# Shaping a minibinder for a bacterial acyltransferase

The target is UDP-3-O-[3-hydroxymyristoyl] glucosamine N-acyltransferase from Microbacterium, possibly just one domain of it: MGKNYVDIENERGETLRYRKHSNGRGLIAHGAKVHASAMIEAGAYIEPGAHVGAGARIGHGVWVEHDATIGPDVLIAPHAHIASQAAIGAGAKIGVRTYIGERAQVAIGSLIGDDETIQDGEHVATDRRGLRLAA

The starting design is a 67-residue minibinder: MKKKKKIEKVEKMEKRMKKRLKFFLRVIKHFENAGDDDPDSKKFVKEAFLNFLDSAKKFIEAVKKLK

The predicted pose of the binder on its target:
Amino acid sequence: MGKNYVDIENERGETLRYRKHSNGRGLIAHGAKVHASAMIEAGAYIEPGAHVGAGARIGHGVWVEHDATIGPDVLIAPHAHIASQAAIGAGAKIGVRTYIGERAQVAIGSLIGDDETIQDGEHVATDRRGLRLAA
Amino acid sequence: MKKKKKIEKVEKMEKRMKKRLKFFLRVIKHFENAGDDDPDSKKFVKEAFLNFLDSAKKFIEAVKKLK
Repeated sequence: MGKNYVDIENERGETLRYRKHSNGRGLIAHGAKVHASAMIEAGAYIEPGAHVGAGARIGHGVWVEHDATIGPDVLIAPHAHIASQAAIGAGAKIGVRTYIGERAQVAIGSLIGDDETIQDGEHVATDRRGLRLAA
Repeated sequence: MKKKKKIEKVEKMEKRMKKRLKFFLRVIKHFENAGDDDPDSKKFVKEAFLNFLDSAKKFIEAVKKLK
């Protein structure tokens, strides 16, 4: 068996240990909680305190920062960036290279397109076609 | 008012770019310092670099719109 962890220094000089997820080989930091049925592709990073629910699929190059919450059956396309403490509701779909800001909340079932920016602290909901719903 | 919003976007893109650059530099430091026999190591370095490049591209695009 090859090496099952990678150590990466954080911004405070602390070394964080990551393990490879059994379903997809993505890196899961110690202190993150990732459901075994979630698919985390190689090249994705899940940071400490993050939570990834059952059936979620996290594409390559995705960075899920600390304490973010990814609900069940969420689909996150490659190179998306889920900033710290963001919450993605169950069944939502996040497009390629899309940025979900710190503490932003994406409602259940929302469709966020490619190259979008959801601002820090923004609460967003869309219908299943991706049209933004009134607050 | 239009110029103020464009400046705010430039500042946001710069912050995002710097965060991704710092992350990429940490990833490189790991692979440079360790006995790096992780078969996926090239992929993790590549993906962090591409994320930085995308943010740099978006930052440059935002700066160009100020003109």

The binder lays two helices across the target's strands and loops. The site offers rings (Tyr45, Trp63, His79, His81, Tyr99), acids (including Glu47, Glu65, Glu102 and Asp115) and a basic pair, Lys20 and Arg25. All structures and outcomes here come from a computational model, so they are plausible predictions that no measurement has checked.

Each variant is compared with its parent, the best design so far. Mutated residues always belong to the binder, and the partners they touch belong to the target.

## 1. Position 30

His30 rests against target Val6, Asp7 and Ile8 and hydrogen-bonds to the Asp7 backbone. What does lysine in place of His30 do?

It is expected to hurt, so the parent stays. Lysine keeps the backbone bond but lets go of Ile8, and binder Lys29 loses its salt bridge to Glu9. In this pose, those losses may account for the cost.

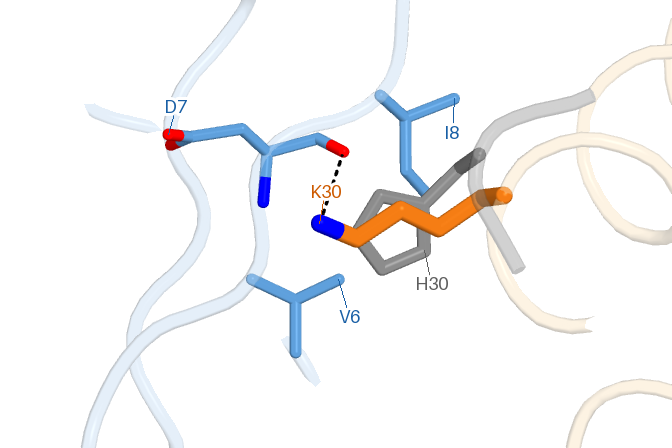
Lysine (orange) in place of His30 (gray), with target Val6, Asp7 and Ile8 in blue. Each close-up shows one of several predicted models, with close polar atoms joined by dashes; the text follows the consensus of the predictions, so the two can differ.

## 2. Positions 16 and 27

Arg16 lies against target Tyr99, and Val27 against Tyr45. What follows from valine in place of Arg16 and glutamine in place of Val27?

The pair is expected to help greatly, and this variant becomes the parent. Both tyrosine contacts survive, Gln27 adds a hydrogen bond to Tyr45, and the binder shifts, its Lys15 now pairing with Glu102. The new polar contacts may explain the gain, but neither mutation can be credited alone.

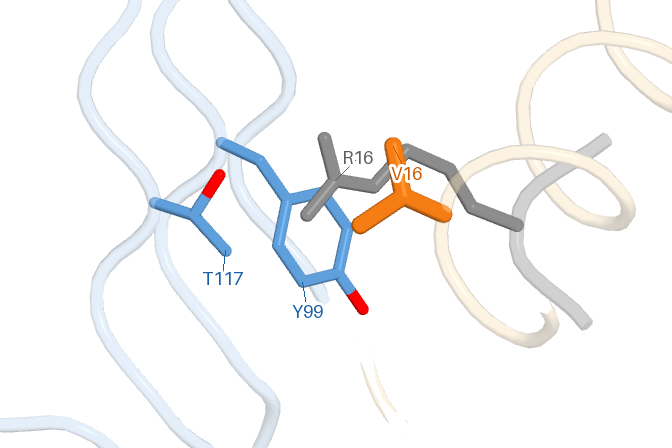
Valine in place of Arg16, with target Tyr99 and Thr117.

## 3. Positions 19 and 20

Lys19 touches target Tyr99 and forms salt bridges with Glu65 and Glu102, while Arg20 hydrogen-bonds to the backbone of His79 and Arg97. How does the binder fare with glutamate in place of Lys19 and isoleucine in place of Arg20?

This is expected to hurt badly, and the parent is kept. The variant has no reliable modelled placement. Glutamate would face two acids, and isoleucine's side chain cannot donate hydrogen bonds, so either could be responsible.

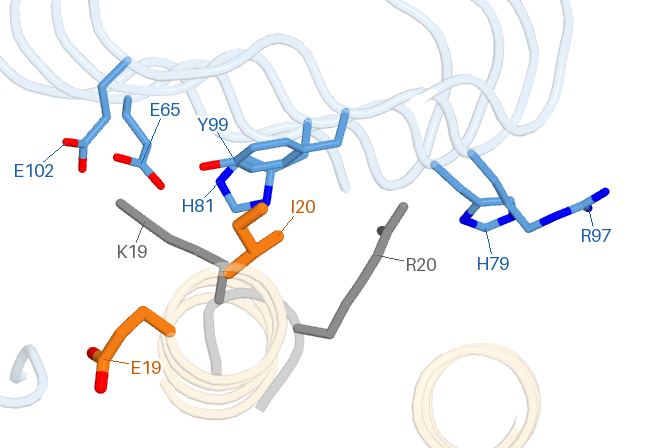
Glutamate in place of Lys19 and isoleucine in place of Arg20, overlaid on the parent's pose, with target Glu65, His79, Arg97 and Glu102.

## 4. Position 26

Arg26 touches target Asn10 and Tyr45, hydrogen-bonds to Tyr18, and pairs with Glu11 and Glu47. Does lysine in place of Arg26 matter?

The swap is expected to help and is carried forward. Lys26 keeps Tyr18, Tyr45 and Glu47 and adds Trp63, while binder Lys22 takes over the bridge to Glu11. The slimmer side chain probably fits better beside the rings while leaving both acids partnered.

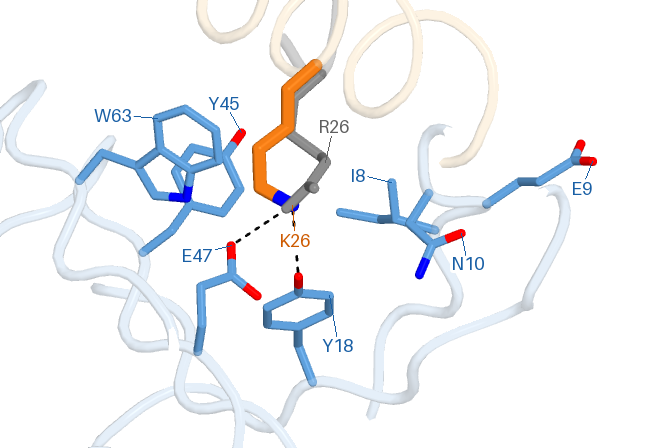
Lysine in place of Arg26, with target Tyr18, Tyr45, Glu47 and Trp63.

## 5. Position 33

Asn33, in the binder's loop, hydrogen-bonds to the backbone of target Asp7. What about lysine in place of Asn33?

Little change is expected, and the parent stays. Lysine only grazes Val6 and Asp7, which suggests that the lost hydrogen bond contributes little.

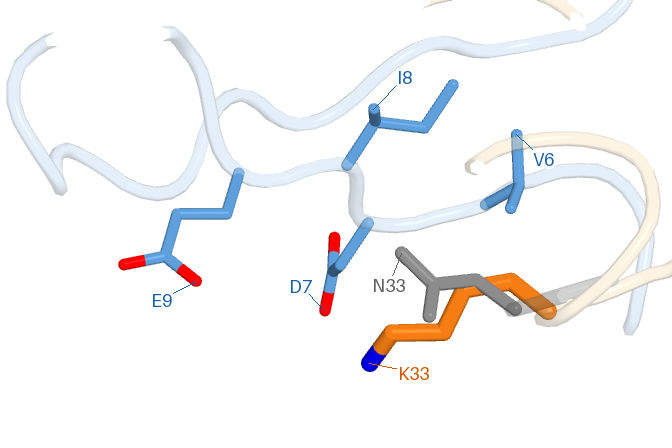
Lysine in place of Asn33, with target Val6, Asp7, Ile8 and Glu9.

## 6. Position 23

Phe23 nestles against target Tyr45, Gly61 and Trp63. What happens with methionine in place of Phe23?

The variant is expected to perform about as well as the parent, which is retained. Methionine meets the same three residues, and binder Gln27 gains a hydrogen bond to the Gly43 backbone. A flexible nonpolar chain can apparently stand in for the ring here.

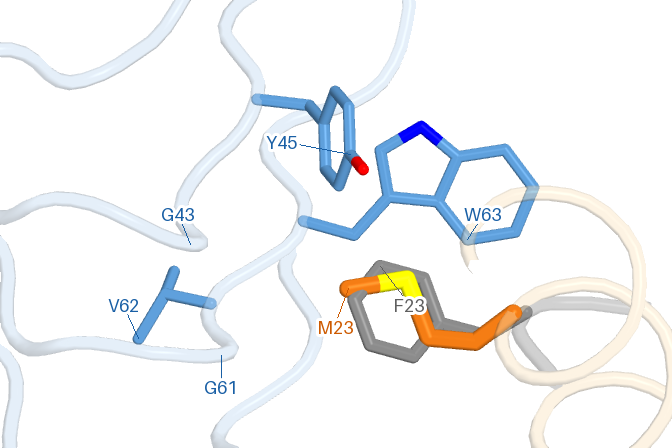
Methionine in place of Phe23, with target Gly43, Tyr45, Gly61 and Trp63.

## 7. Position 47

On the binder's second helix, Glu47 leans on target His79. What is the effect of phenylalanine in place of Glu47?

It is expected to hurt and is not adopted. The ring reaches Gly43, His60 and Gly61 as well as His79, but the pose moves. Binder Lys12 trades Thr117 and Gln119 for Tyr99 and Asp120, and binder Lys15 loses its bridge to Asp120. Extra local packing may come at the expense of the fit elsewhere.

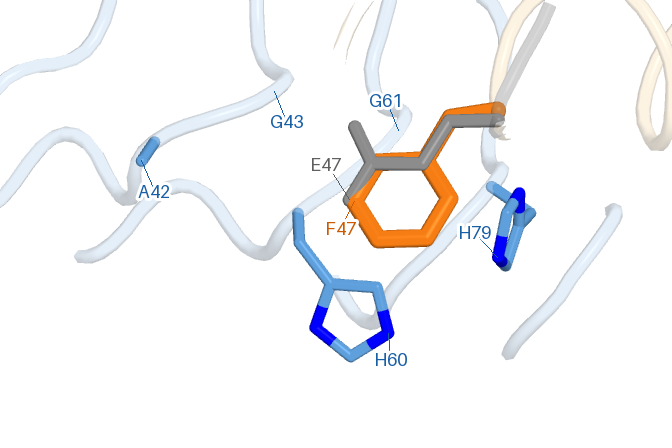
Phenylalanine in place of Glu47, with the parent overlaid on the new pose, near target Gly43, His60, Gly61 and His79.

## 8. Positions 12 and 51

Lys12 lies along target Thr117 and Gln119, and Asn51 touches and hydrogen-bonds to His79. How do histidine in place of Lys12 and serine in place of Asn51 work out?

Together they are expected to hurt, so neither is kept. His12 retains both neighbours and adds Tyr99, but Ser51 scarcely reaches His79, and binder Ala34 leaves Val6. The missing hydrogen bond is a plausible cause, though it is not isolated.

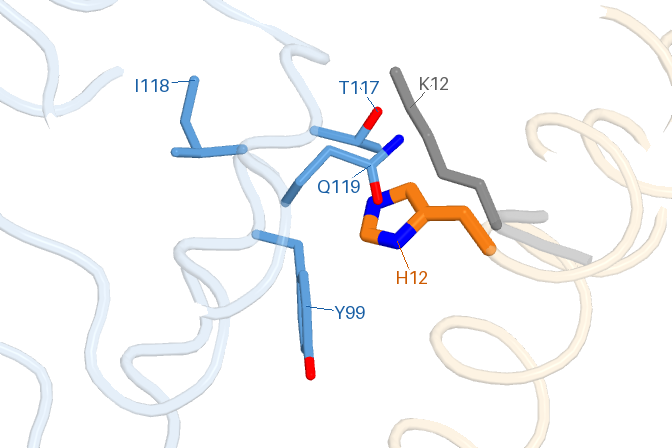
Histidine in place of Lys12, with target Tyr99, Thr117 and Gln119.

## 9. Positions 12 and 44

Lys12 contacts target Thr117 and Gln119, while Phe44 covers Ala42 and Gly43. What comes of isoleucine in place of Lys12 and histidine in place of Phe44?

No real difference is expected, and the parent remains. Ile12 touches only Gln119, His44 covers the same patch as before, and binder Asp38 loses its bridge to target Lys20. Both mutations may be tolerated, or their effects may cancel.

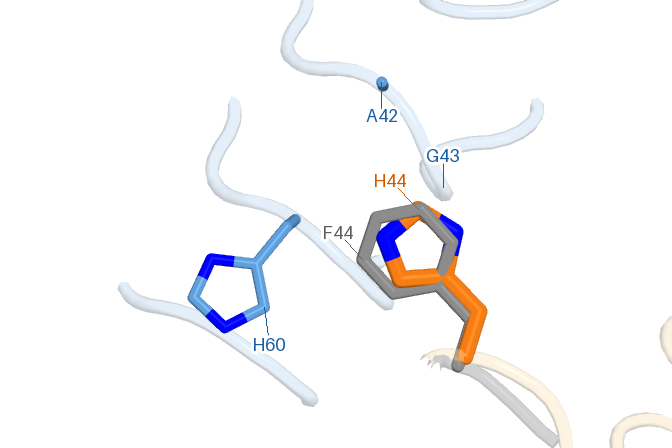
Histidine in place of Phe44, with target Ala42, Gly43 and His60.

## 10. Positions 22 and 26

Lys22 pairs with target Glu11 and touches Trp63. Lys26 pairs with target Glu47, bonds to Tyr18 and lies against Tyr45 and Trp63. What if the binder has tyrosine in place of Lys22 and valine in place of Lys26?

The combination is expected to hurt, so both lysines stay. Tyr22 still touches Glu11 and Trp63, but Val26 merely brushes Ile8. Losing two salt bridges and the reach of Lys26 is the likely reason.

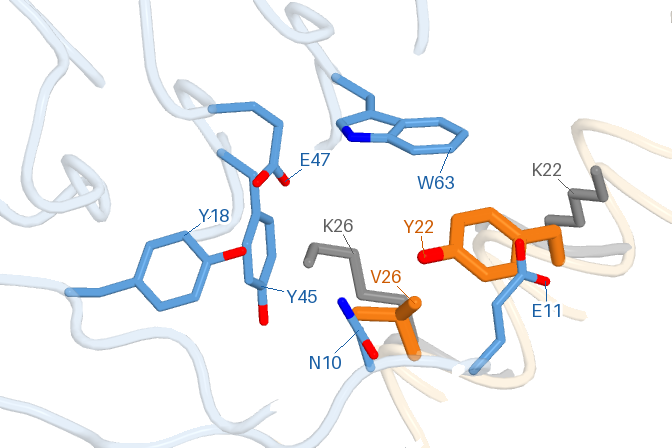
Tyrosine in place of Lys22 and valine in place of Lys26, with target Glu11, Tyr18, Tyr45, Glu47 and Trp63.

## 11. Positions 13 and 15

Met13 skims target Thr117, and Lys15 bridges to Glu102 and Asp120. Where do proline in place of Met13 and tyrosine in place of Lys15 lead?

They are expected to hurt severely and are dropped. Tyr15 hydrogen-bonds to Tyr99 and Asp120, Pro13 finds no lasting partner, and binder Val16 loses Tyr99. Proline tends to disrupt helices, which may compound the loss of the salt bridges.

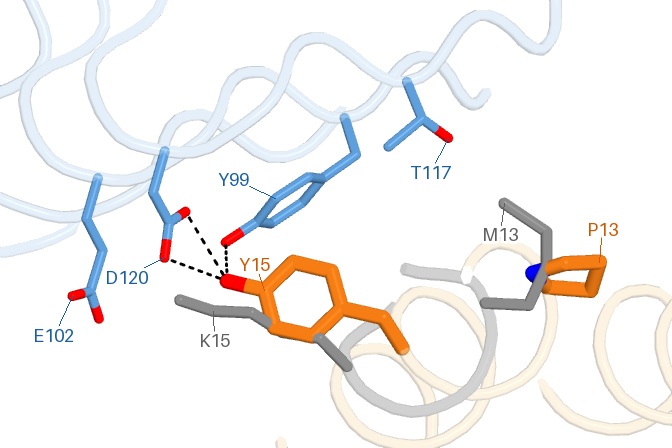
Proline in place of Met13 and tyrosine in place of Lys15, with target Tyr99, Glu102, Thr117 and Asp120.

## 12. Positions 16 and 58

Val16 sits against target Tyr99, and Lys58 pairs with Asp115. What do serine in place of Val16 and asparagine in place of Lys58 bring?

These mutations are expected to hurt, leaving the parent unchanged. Neither new residue stays in contact with the target. The cost probably reflects the lost nonpolar contact, the lost charge pair, or both.

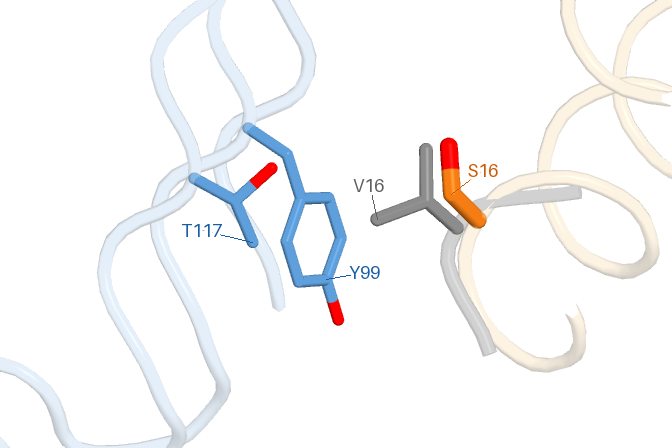
Serine in place of Val16, with target Tyr99 and Thr117.

## 13. Positions 12 and 44

Lys12 still meets target Thr117 and Gln119, and Phe44 meets Ala42 and Gly43. How about glycine in place of Lys12 and methionine in place of Phe44?

This pairing is expected to hurt and is set aside. Gly12 makes no stable contact, Met44 keeps only Gly43, and binder Lys58 ends up near the similarly charged target Arg97. Thinner packing and glycine's low helix propensity may both contribute.

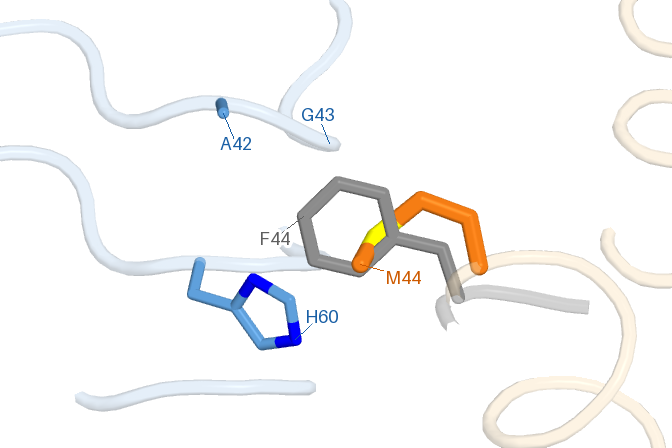
Methionine in place of Phe44, with target Ala42, Gly43 and His60.

## 14. Positions 12 and 30

Lys12 touches target Thr117 and Gln119. His30 now rests on Ile8, Leu27 and Tyr45, hydrogen-bonding to the last. What results from isoleucine in place of Lys12 and lysine in place of His30?

The two are expected to help, making this the new parent. Ile12 keeps Gln119, and Lys30 keeps Ile8 and Leu27. Binder Gln27 gains a bond to the Gly43 backbone, and binder Asp37 bridges to target Lys20 and Arg25, replacing the single bridge from binder Asp38.

These indirect gains may explain the result. Lys30 is unfavorable in the starting design, so its effect seems to depend on the pose or the accompanying mutations.

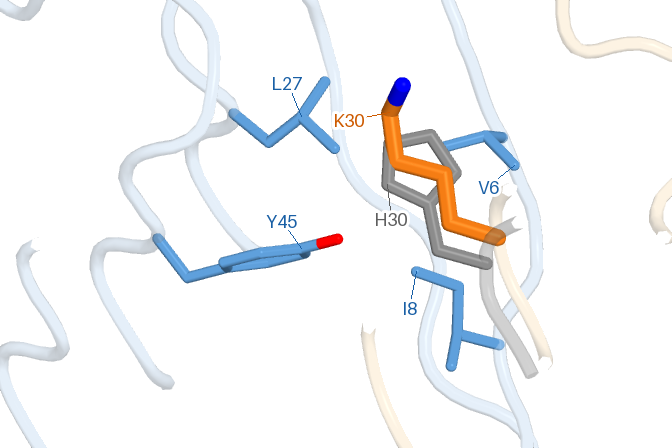
Lysine in place of His30, with target Val6, Ile8, Leu27 and Tyr45.

## 15. Positions 20 and 23

Arg20 hydrogen-bonds to target His81 and the backbone of His79 and Arg97. Phe23 contacts Tyr45, Gly61, Trp63 and His81. What happens with phenylalanine in place of Arg20 and methionine in place of Phe23?

The change is expected to hurt a great deal, and the parent stands. No dependable pose emerges. Since methionine alone is tolerated in an earlier parent, suspicion falls mainly on the loss of arginine's hydrogen bonds.

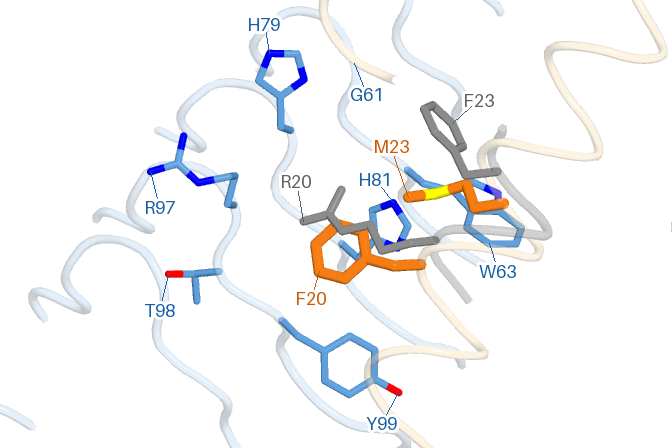
Phenylalanine in place of Arg20 and methionine in place of Phe23, overlaid on the parent's pose, with target Trp63, His79, His81 and Arg97.

## 16. Positions 23 and 36

Phe23 sits among target Tyr45, Gly61, Trp63 and His81, whereas Asp36 in the binder's loop has no regular partner. How do methionine in place of Phe23 and leucine in place of Asp36 fare?

They are expected to hurt, and neither is carried forward. Met23 keeps all but His81, Leu36 gains no partner, and binder Asp37 loses both salt bridges. Leucine may unsettle the loop, or methionine may suit this parent less well than the earlier one.

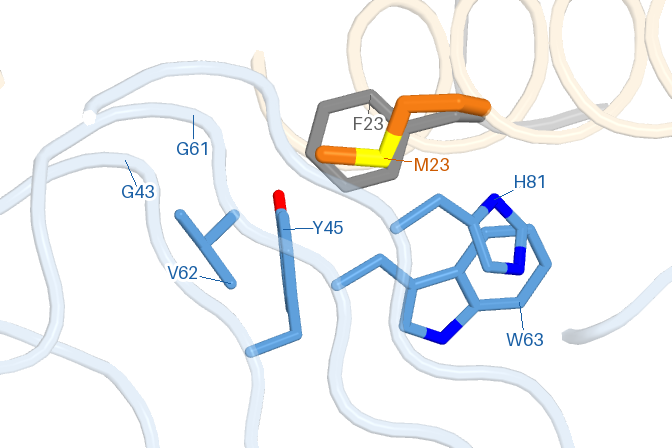
Methionine in place of Phe23, with target Tyr45, Gly61, Trp63 and His81.

## 17. Positions 51 and 55

Asn51 touches target His79 and Arg97 and hydrogen-bonds to the former, while Ser55 has no persistent contact. What do valine in place of Asn51 and lysine in place of Ser55 do?

On balance they are expected to hurt, so the parent is kept. Val51 retains the packing without the hydrogen bond, and Lys55 bonds to the Arg97 backbone. The binder slides, its Lys19 gaining a bridge to Asp120 while its Lys15 loses those to Glu102 and Asp120. The losses appear to outweigh the gains.

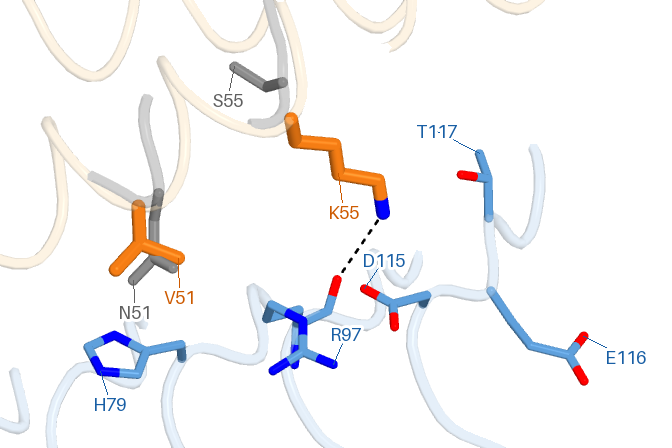
Valine in place of Asn51 and lysine in place of Ser55, with target His79, Arg97 and Asp115.

## What this target wants

The best design overall is variant 14, predicted to be far better than the start: MKKKKKIEKVEIMEKVMKKRLKFFLKQIKKFENAGDDDPDSKKFVKEAFLNFLDSAKKFIEAVKKLK

It carries isoleucine in place of Lys12, valine in place of Arg16, lysine in place of Arg26, glutamine in place of Val27 and lysine in place of His30.

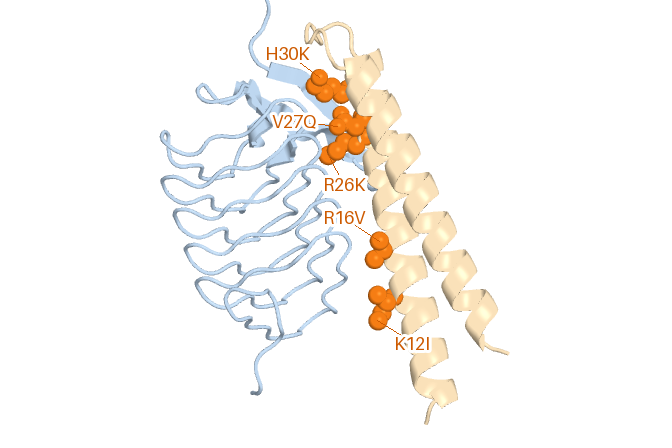
The final complex, with the target pale blue, the binder pale orange and the side chains that differ from the start as orange spheres.

The predictions favor a first helix that meets the target's acids with long, positive side chains. Binder Lys15 and Lys19 serve target Glu65, Glu102 and Asp120, while binder Lys22 and Lys26 serve target Glu11 and Glu47. At position 26, lysine is preferred even to arginine. Binder Arg20 appears to be an anchor, bonding to target His81 and nearby backbone, although it is only ever changed alongside another residue.

Against the target's rings, the favored binder residues are valine at 16, a large nonpolar side chain such as phenylalanine at 23, and hydrogen-bonding amides at 27 and 51. A ring at 44, an acid at 37 and lysine at 58 seem to support the edges, while the choices at 12 and 30 appear to depend on context.

The predictions argue against removing the lysines that pair with acids, making position 20 nonpolar, shortening side chains until they lose their partners, or putting proline or glycine in the first helix. They also discourage added bulk on the second helix, such as phenylalanine at 47, when it moves the first helix away from its partners.